The target is the sulfur reduction protein DsrE: MNAAPGADSGVAGTADDRPPQVVLIESQGWCAPVDAGLRRDAVAQARAGRAVLMYLIEDACVLARPGSDAALDELRQAGGRLLVDRFSLEQRGLAGIPLAPGARVADMDELAELVVRPDIQVVWH

The starting nanobody, numbered sequentially along its chain, is: EVQLVESGGGLVQAGESLRLSCAASGSTFSADYDGWYRQPPGKQREGVAAILRVDVRSYAESVKGRFAISKANAKNTVYLQMNSLRPEDTAVYYCKVYIGYRDYWGQGTQVTVSS

Here is the predicted structure of the unmutated complex.
Amino acid sequence: MNAAPGADSGVAGTADDRPPQVVLIESQGWCAPVDAGLRRDAVAQARAGRAVLMYLIEDACVLARPGSDAALDELRQAGGRLLVDRFSLEQRGLAGIPLAPGARVADMDELAELVVRPDIQVVWH
Amino acid sequence: EVQLVESGGGLVQAGESLRLSCAASGSTFSADYDGWYRQPPGKQREGVAAILRVDVRSYAESVKGRFAISKANAKNTVYLQMNSLRPEDTAVYYCKVYIGYRDYWGQGTQVTVSS
Repeated sequence: MNAAPGADSGVAGTADDRPPQVVLIESQGWCAPVDAGLRRDAVAQARAGRAVLMYLIEDACVLARPGSDAALDELRQAGGRLLVDRFSLEQRGLAGIPLAPGARVADMDELAELVVRPDIQVVWH
Repeated sequence: EVQLVESGGGLVQAGESLRLSCAASGSTFSADYDGWYRQPPGKQREGVAAILRVDVRSYAESVKGRFAISKANAKNTVYLQMNSLRPEDTAVYYCKVYIGYRDYWGQGTQVTVSS
């Protein structure tokens, strides 16, 4: 398929089902300020036009809540995708919480299928 | 500083099995994930299997049910068990280890499956 991409979300072909070019895995929450660096990098890459997916696992899953992290809001606005790990949420009693706009719950099987692909740049934090 | 040594390749008949090993040396770090990749003759490198640090595994569709990835953390060794081998599995197999924000690759081991 060689469709001209629609720039906004309201038209056919706006669903971004392409494989990401960059997958960033965040495992730590707000406890350490240095952890924000990965999220800022994700935003910069999305603004540069790369297909970016951020996957939140372990303690970072709390960042999936609405309004919890400005960089993740910026990522979404720049066209990046945000996934949060189901098992991590369940372990912390957070199953069923409201999620930031555009975020969705995923399982680690989905992440494993991405990292086996040689064409995806993976950064694990 | 991490060096990977692959072993276990060779020439086998279709239907037979091989077990590839990839031993990591020079580091005590646990990988965030490990993988096996292969480059068939005249083709681009493709993913075969990956294992995440939480022991979740994935496989290329062409090898599901026949190959199994595993890891012995105490030995810093990742394995690929390849069963029911087919001529189409002929390739140079590479292991990859992701540690400390870096990919490390083995030099490759040849697997040749004759019909």

Every structure and binding outcome here comes from prediction, and none was measured.

The first candidate carries L52A in the binder's CDR2 and scores far below the starting design, our initial incumbent. The leucine lies against target L111, A112 and W124, whereas the alanine variant cannot be placed reliably. A methyl group probably leaves too much of this hydrophobic patch uncovered.

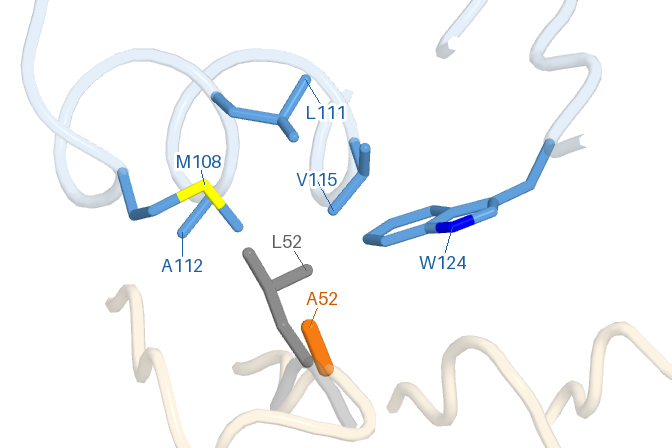
L52A overlaid on the earlier pose near target L111, A112 and W124, with the old side chain gray, the new one orange and target residues blue. The close-ups each come from a single predicted structure, whose polar contacts are dashed; a bond that most other predictions lack is treated as absent in the text.

A50G, also in CDR2, is strongly disfavored by the calculation. The alanine rests against target V116, which glycine only grazes. Binder Y33 gains a hydrogen bond to the target's V115 backbone but loses V122. Both the missing methyl and a looser backbone could contribute.

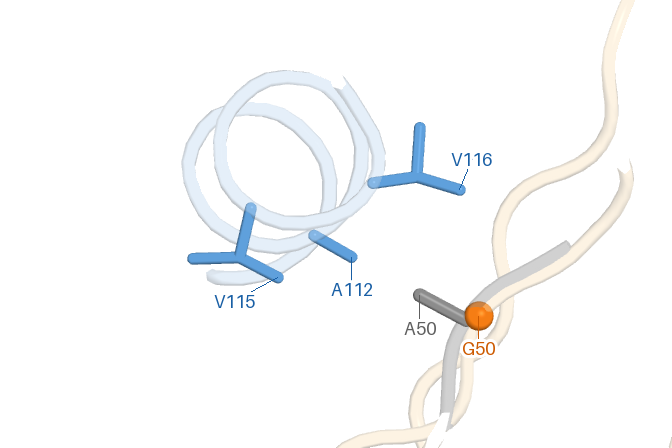
A50G beside target A112, V115 and V116.

With L52F, the candidate scores far below the incumbent. Leucine's contacts with target L111, A112 and W124 give way to an uncertain pose. Since both a smaller and a larger hydrophobe fare badly, the site appears to select for shape.

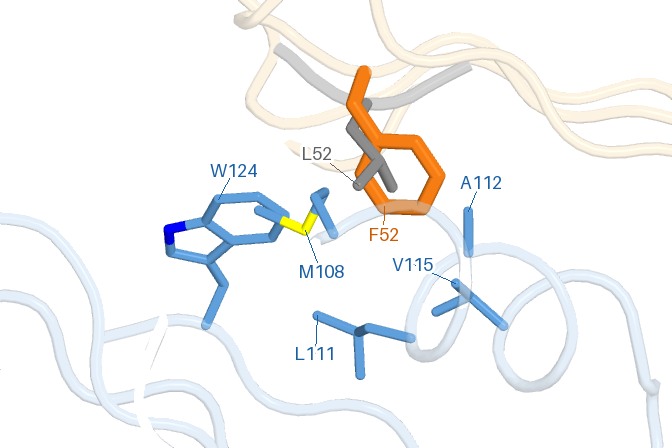
L52F among target L111, A112 and W124.

Pairing R53L in CDR2 with Y98K in CDR3 is computed to be very unfavorable. R53 forms a salt bridge with target E58 and leans on W124. Y98 lies along the target strand from V122 to W124 and hydrogen-bonds to the W124 backbone. No convincing complex emerges with both replaced, and the cost cannot be divided between them.

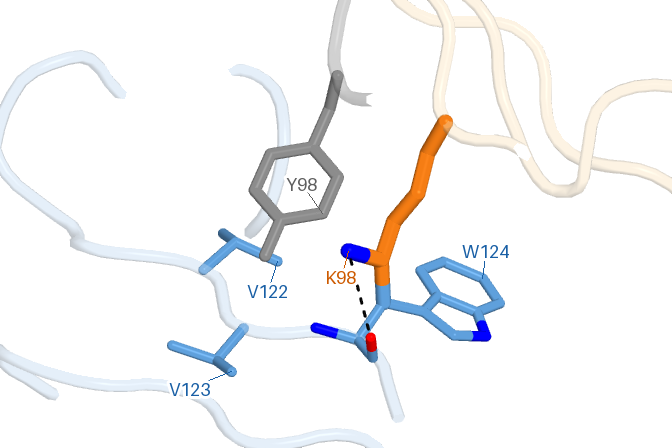
Y98K beside target V122, V123 and W124.

The calculation strongly disfavors Y98M on its own, leaving the binder without a dependable pose. Methionine is hydrophobic, but it may be a poor substitute for the flat ring and hydroxyl that tyrosine presents to the target strand.

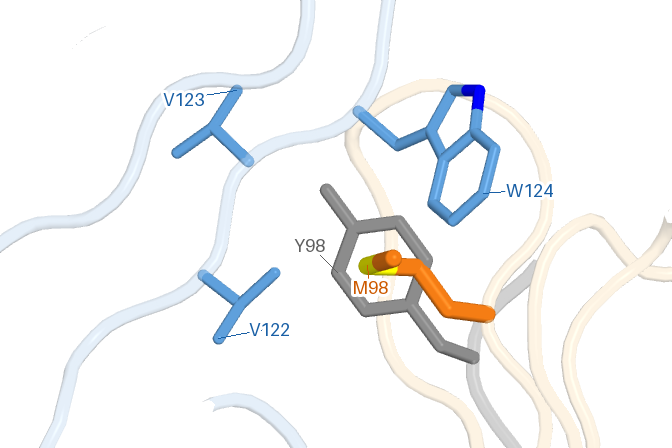
Y98M beside target V122, V123 and W124.

Next come Y33P in CDR1 and L52Q, which together score far below the incumbent. Y33 covers target V115, V122 and W124, sharing that tryptophan with L52. Proline removes the ring and constrains the backbone, while glutamine brings an amide to a nonpolar patch. Either could explain why the placement becomes unreliable.

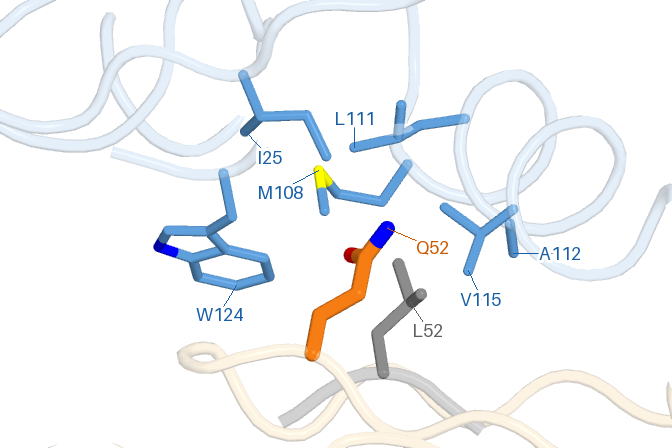
L52Q near target L111, A112, V115 and W124.

S58A, in CDR2, is computed to be favorable and becomes the incumbent. Serine hydrogen-bonds to the backbone of target A112 and touches A112 and E113. Alanine gives up the bond but keeps both contacts, and binder L52 now reaches target M108. A hydroxyl must shed water to bind, so a methyl may sit against this helix at lower cost.

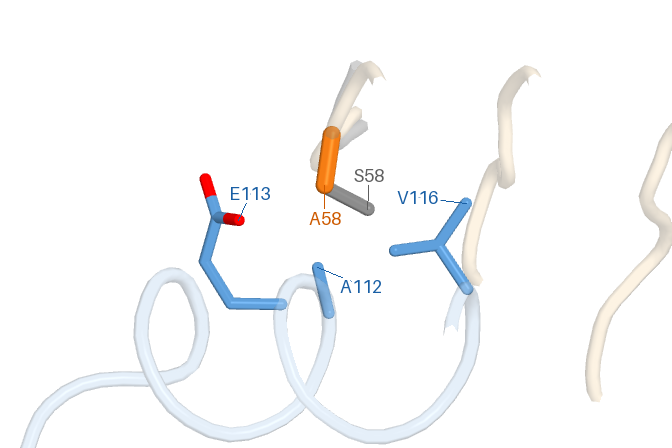
S58A beside target A112, E113 and V116.

On this new background, Y98W scores below the incumbent. Tryptophan meets target S27 and W124, losing tyrosine's V123 contact and backbone hydrogen bond. The pose shifts, with binder Y33 leaving target V115 and V122 for I57 and E58, and binder D32 leaving W124. The larger ring seems to fit only by displacing other useful contacts.

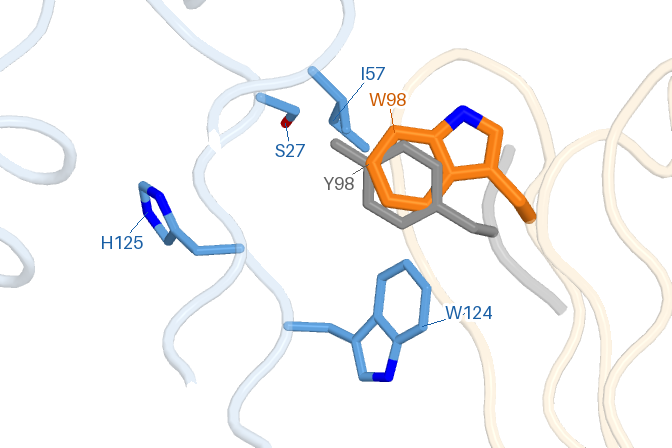
Y98W near target S27, I57 and W124, with the old binder overlaid on the new pose.

Y98S is disfavored by the calculation. Serine merely brushes target V122, apparently too short to stand in for tyrosine along the strand. Binder Y101 picks up target V123 and a hydrogen bond to D41, but binder Y33 loses W124, and L52 and V54 lose M108.

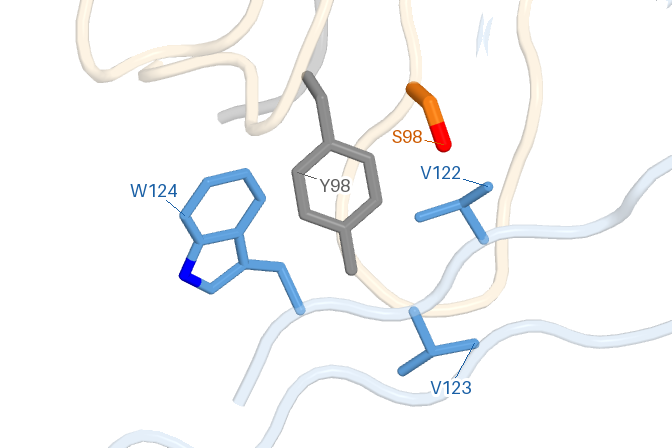
Y98S beside target V122, V123 and W124.

The CDR2 pair R53S and R57H is computed to be very unfavorable. Serine gives up the salt bridge to target E58 and makes no lasting contact, while either residue at 57 only skims target A112. Binder K64 gains a salt bridge to E113, but binder V54 and V56 lose M108 and D109, respectively. Position 53 is the likelier cause, though the pair cannot establish that.

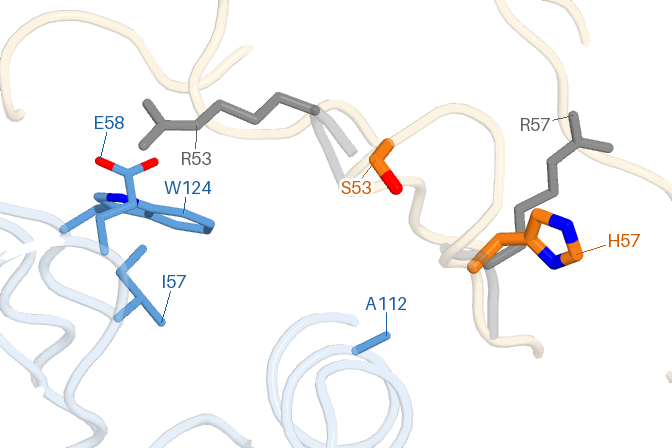
R53S and R57H with target I57, E58, A112 and W124.

Y33F scores far below the incumbent. Phenylalanine retains the contacts with target V115, V122 and W124, so the ring's own partners do not explain the drop. Elsewhere, binder L52 loses M108, V56 loses D109, and K64 pairs with E113. The hydroxyl seems to matter, for reasons that remain unclear.

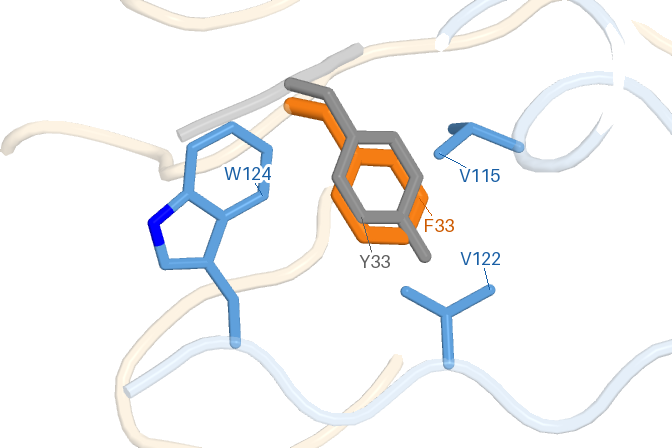
Y33F against target V115, V122 and W124.

Combining A58L with Y98E is strongly disfavored by the calculation, and the pose is left unresolved. Leucine may crowd target A112 and E113 where alanine fits, while glutamate replaces a ring with a charge beside V123 and W124. Because other edits at 98 already fare poorly, this says little about leucine at 58.

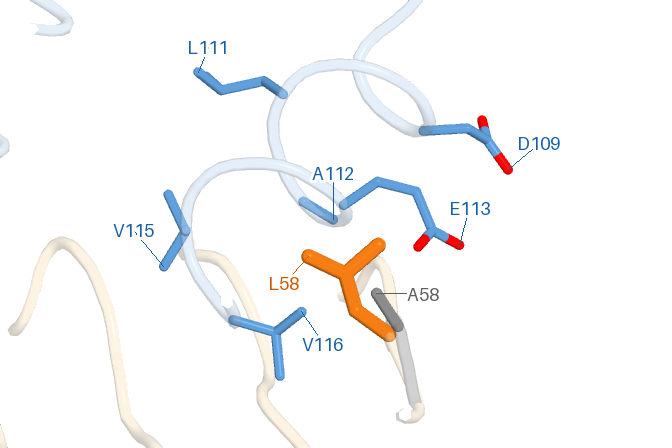
A58L overlaid on the earlier pose near target A112, E113 and V116.

D32F, in CDR1, scores about level with the incumbent, which stays. Aspartate touches only target W124, whereas phenylalanine also reaches I57, E58 and M108. The pose shifts, bringing binder R53 and V54 against target F87. However, binder Y33 loses V122, and framework Y37 loses P118 and its hydrogen bond to the V115 backbone. The gains and losses appear to cancel.

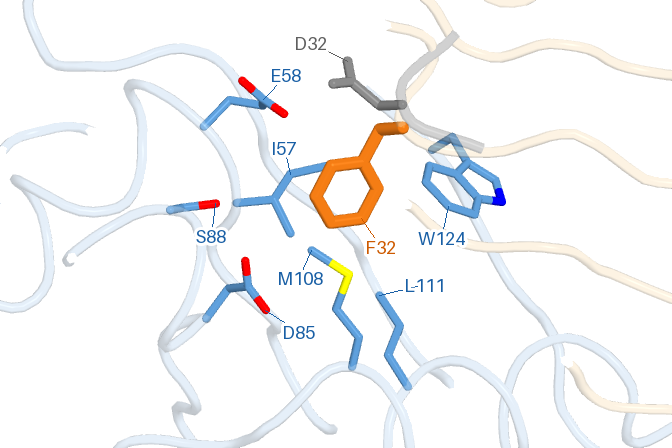
D32F near target I57, E58, M108 and W124, with the old binder overlaid on the new pose.

Together, Y33L and R53L are computed to be very unfavorable. They remove the ring over target V115, V122 and W124 along with the salt bridge to E58, and no trustworthy pose remains. Leucine supplies neither an aromatic face nor a polar tip, though which loss matters more is unknown.

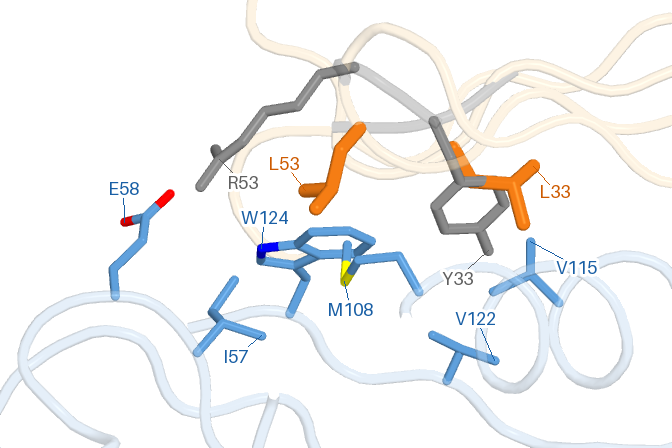
Y33L and R53L overlaid on the earlier pose near target E58, V115, V122 and W124.

R53Y with Y101M in CDR3 is favored by the calculation, and both edits pass into the incumbent. Y53 trades the salt bridge for a hydrogen bond to target E58 and lies against I57, M108 and W124. M101 keeps target H125 but gives up tyrosine's contact with W124. Binder D32 gains a hydrogen bond to W124, while Y33 loses V122. Tyrosine at 53 plausibly suits both the acid and its nonpolar surroundings, but neither edit is tested alone.

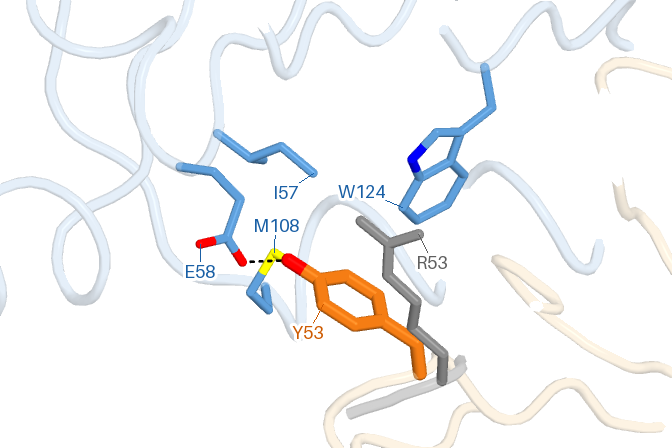
R53Y among target I57, E58, M108 and W124.

V56T, in CDR2, scores far below the incumbent. Valine sits against target M108 and D109, and the threonine variant has no reliable placement. The two side chains are nearly the same shape, which suggests that a hydroxyl is poorly tolerated in place of this methyl.

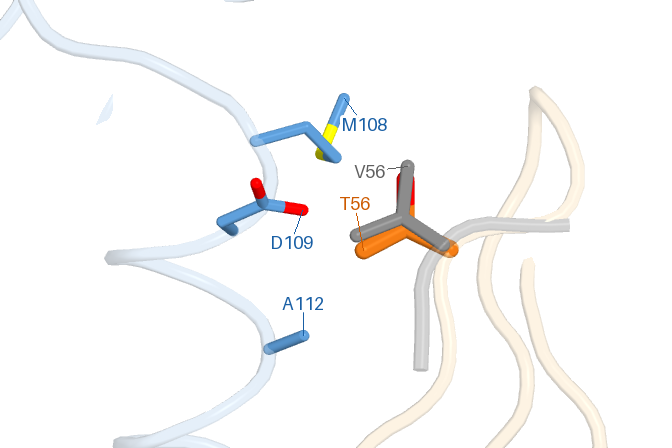
V56T near target M108, D109 and A112.

The best design overall carries R53Y, S58A and Y101M, scores far above the start, and has a confidently predicted interface: EVQLVESGGGLVQAGESLRLSCAASGSTFSADYDGWYRQPPGKQREGVAAILYVDVRAYAESVKGRFAISKANAKNTVYLQMNSLRPEDTAVYYCKVYIGMRDYWGQGTQVTVSS

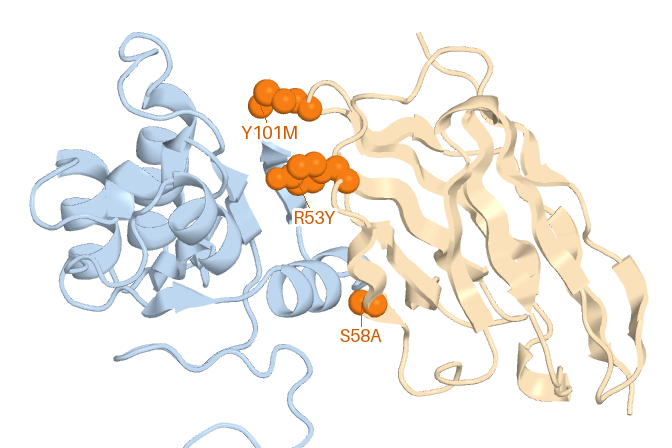
The final complex, with the target pale blue, the binder pale orange and side chains that differ from the start as orange spheres.

The predictions favor a binder that surrounds target W124 and fits closely along the helical stretch from M108 to V116. On the helix, they favor leucine at binder position 52, valine at 56, and alanine at 50 and 58. Tyrosine is preferred at 33, over target V115 and W124, and at 98, along the strand. Tyrosine at 53, accompanied by methionine at 101, reaches both target E58 and the hydrophobic residues nearby, so the salt bridge appears dispensable. Framework Y37 hydrogen-bonds to the target's V115 backbone, though it is never edited, and position 32 accepts aspartate or phenylalanine without a clear preference.

The calculations argue against resizing L52, trimming A50, replacing Y33 or Y98 even with another aromatic, and putting a hydroxyl at 56 or 58. Extra contacts offer no predicted benefit here when they come with a shifted pose that sacrifices existing ones.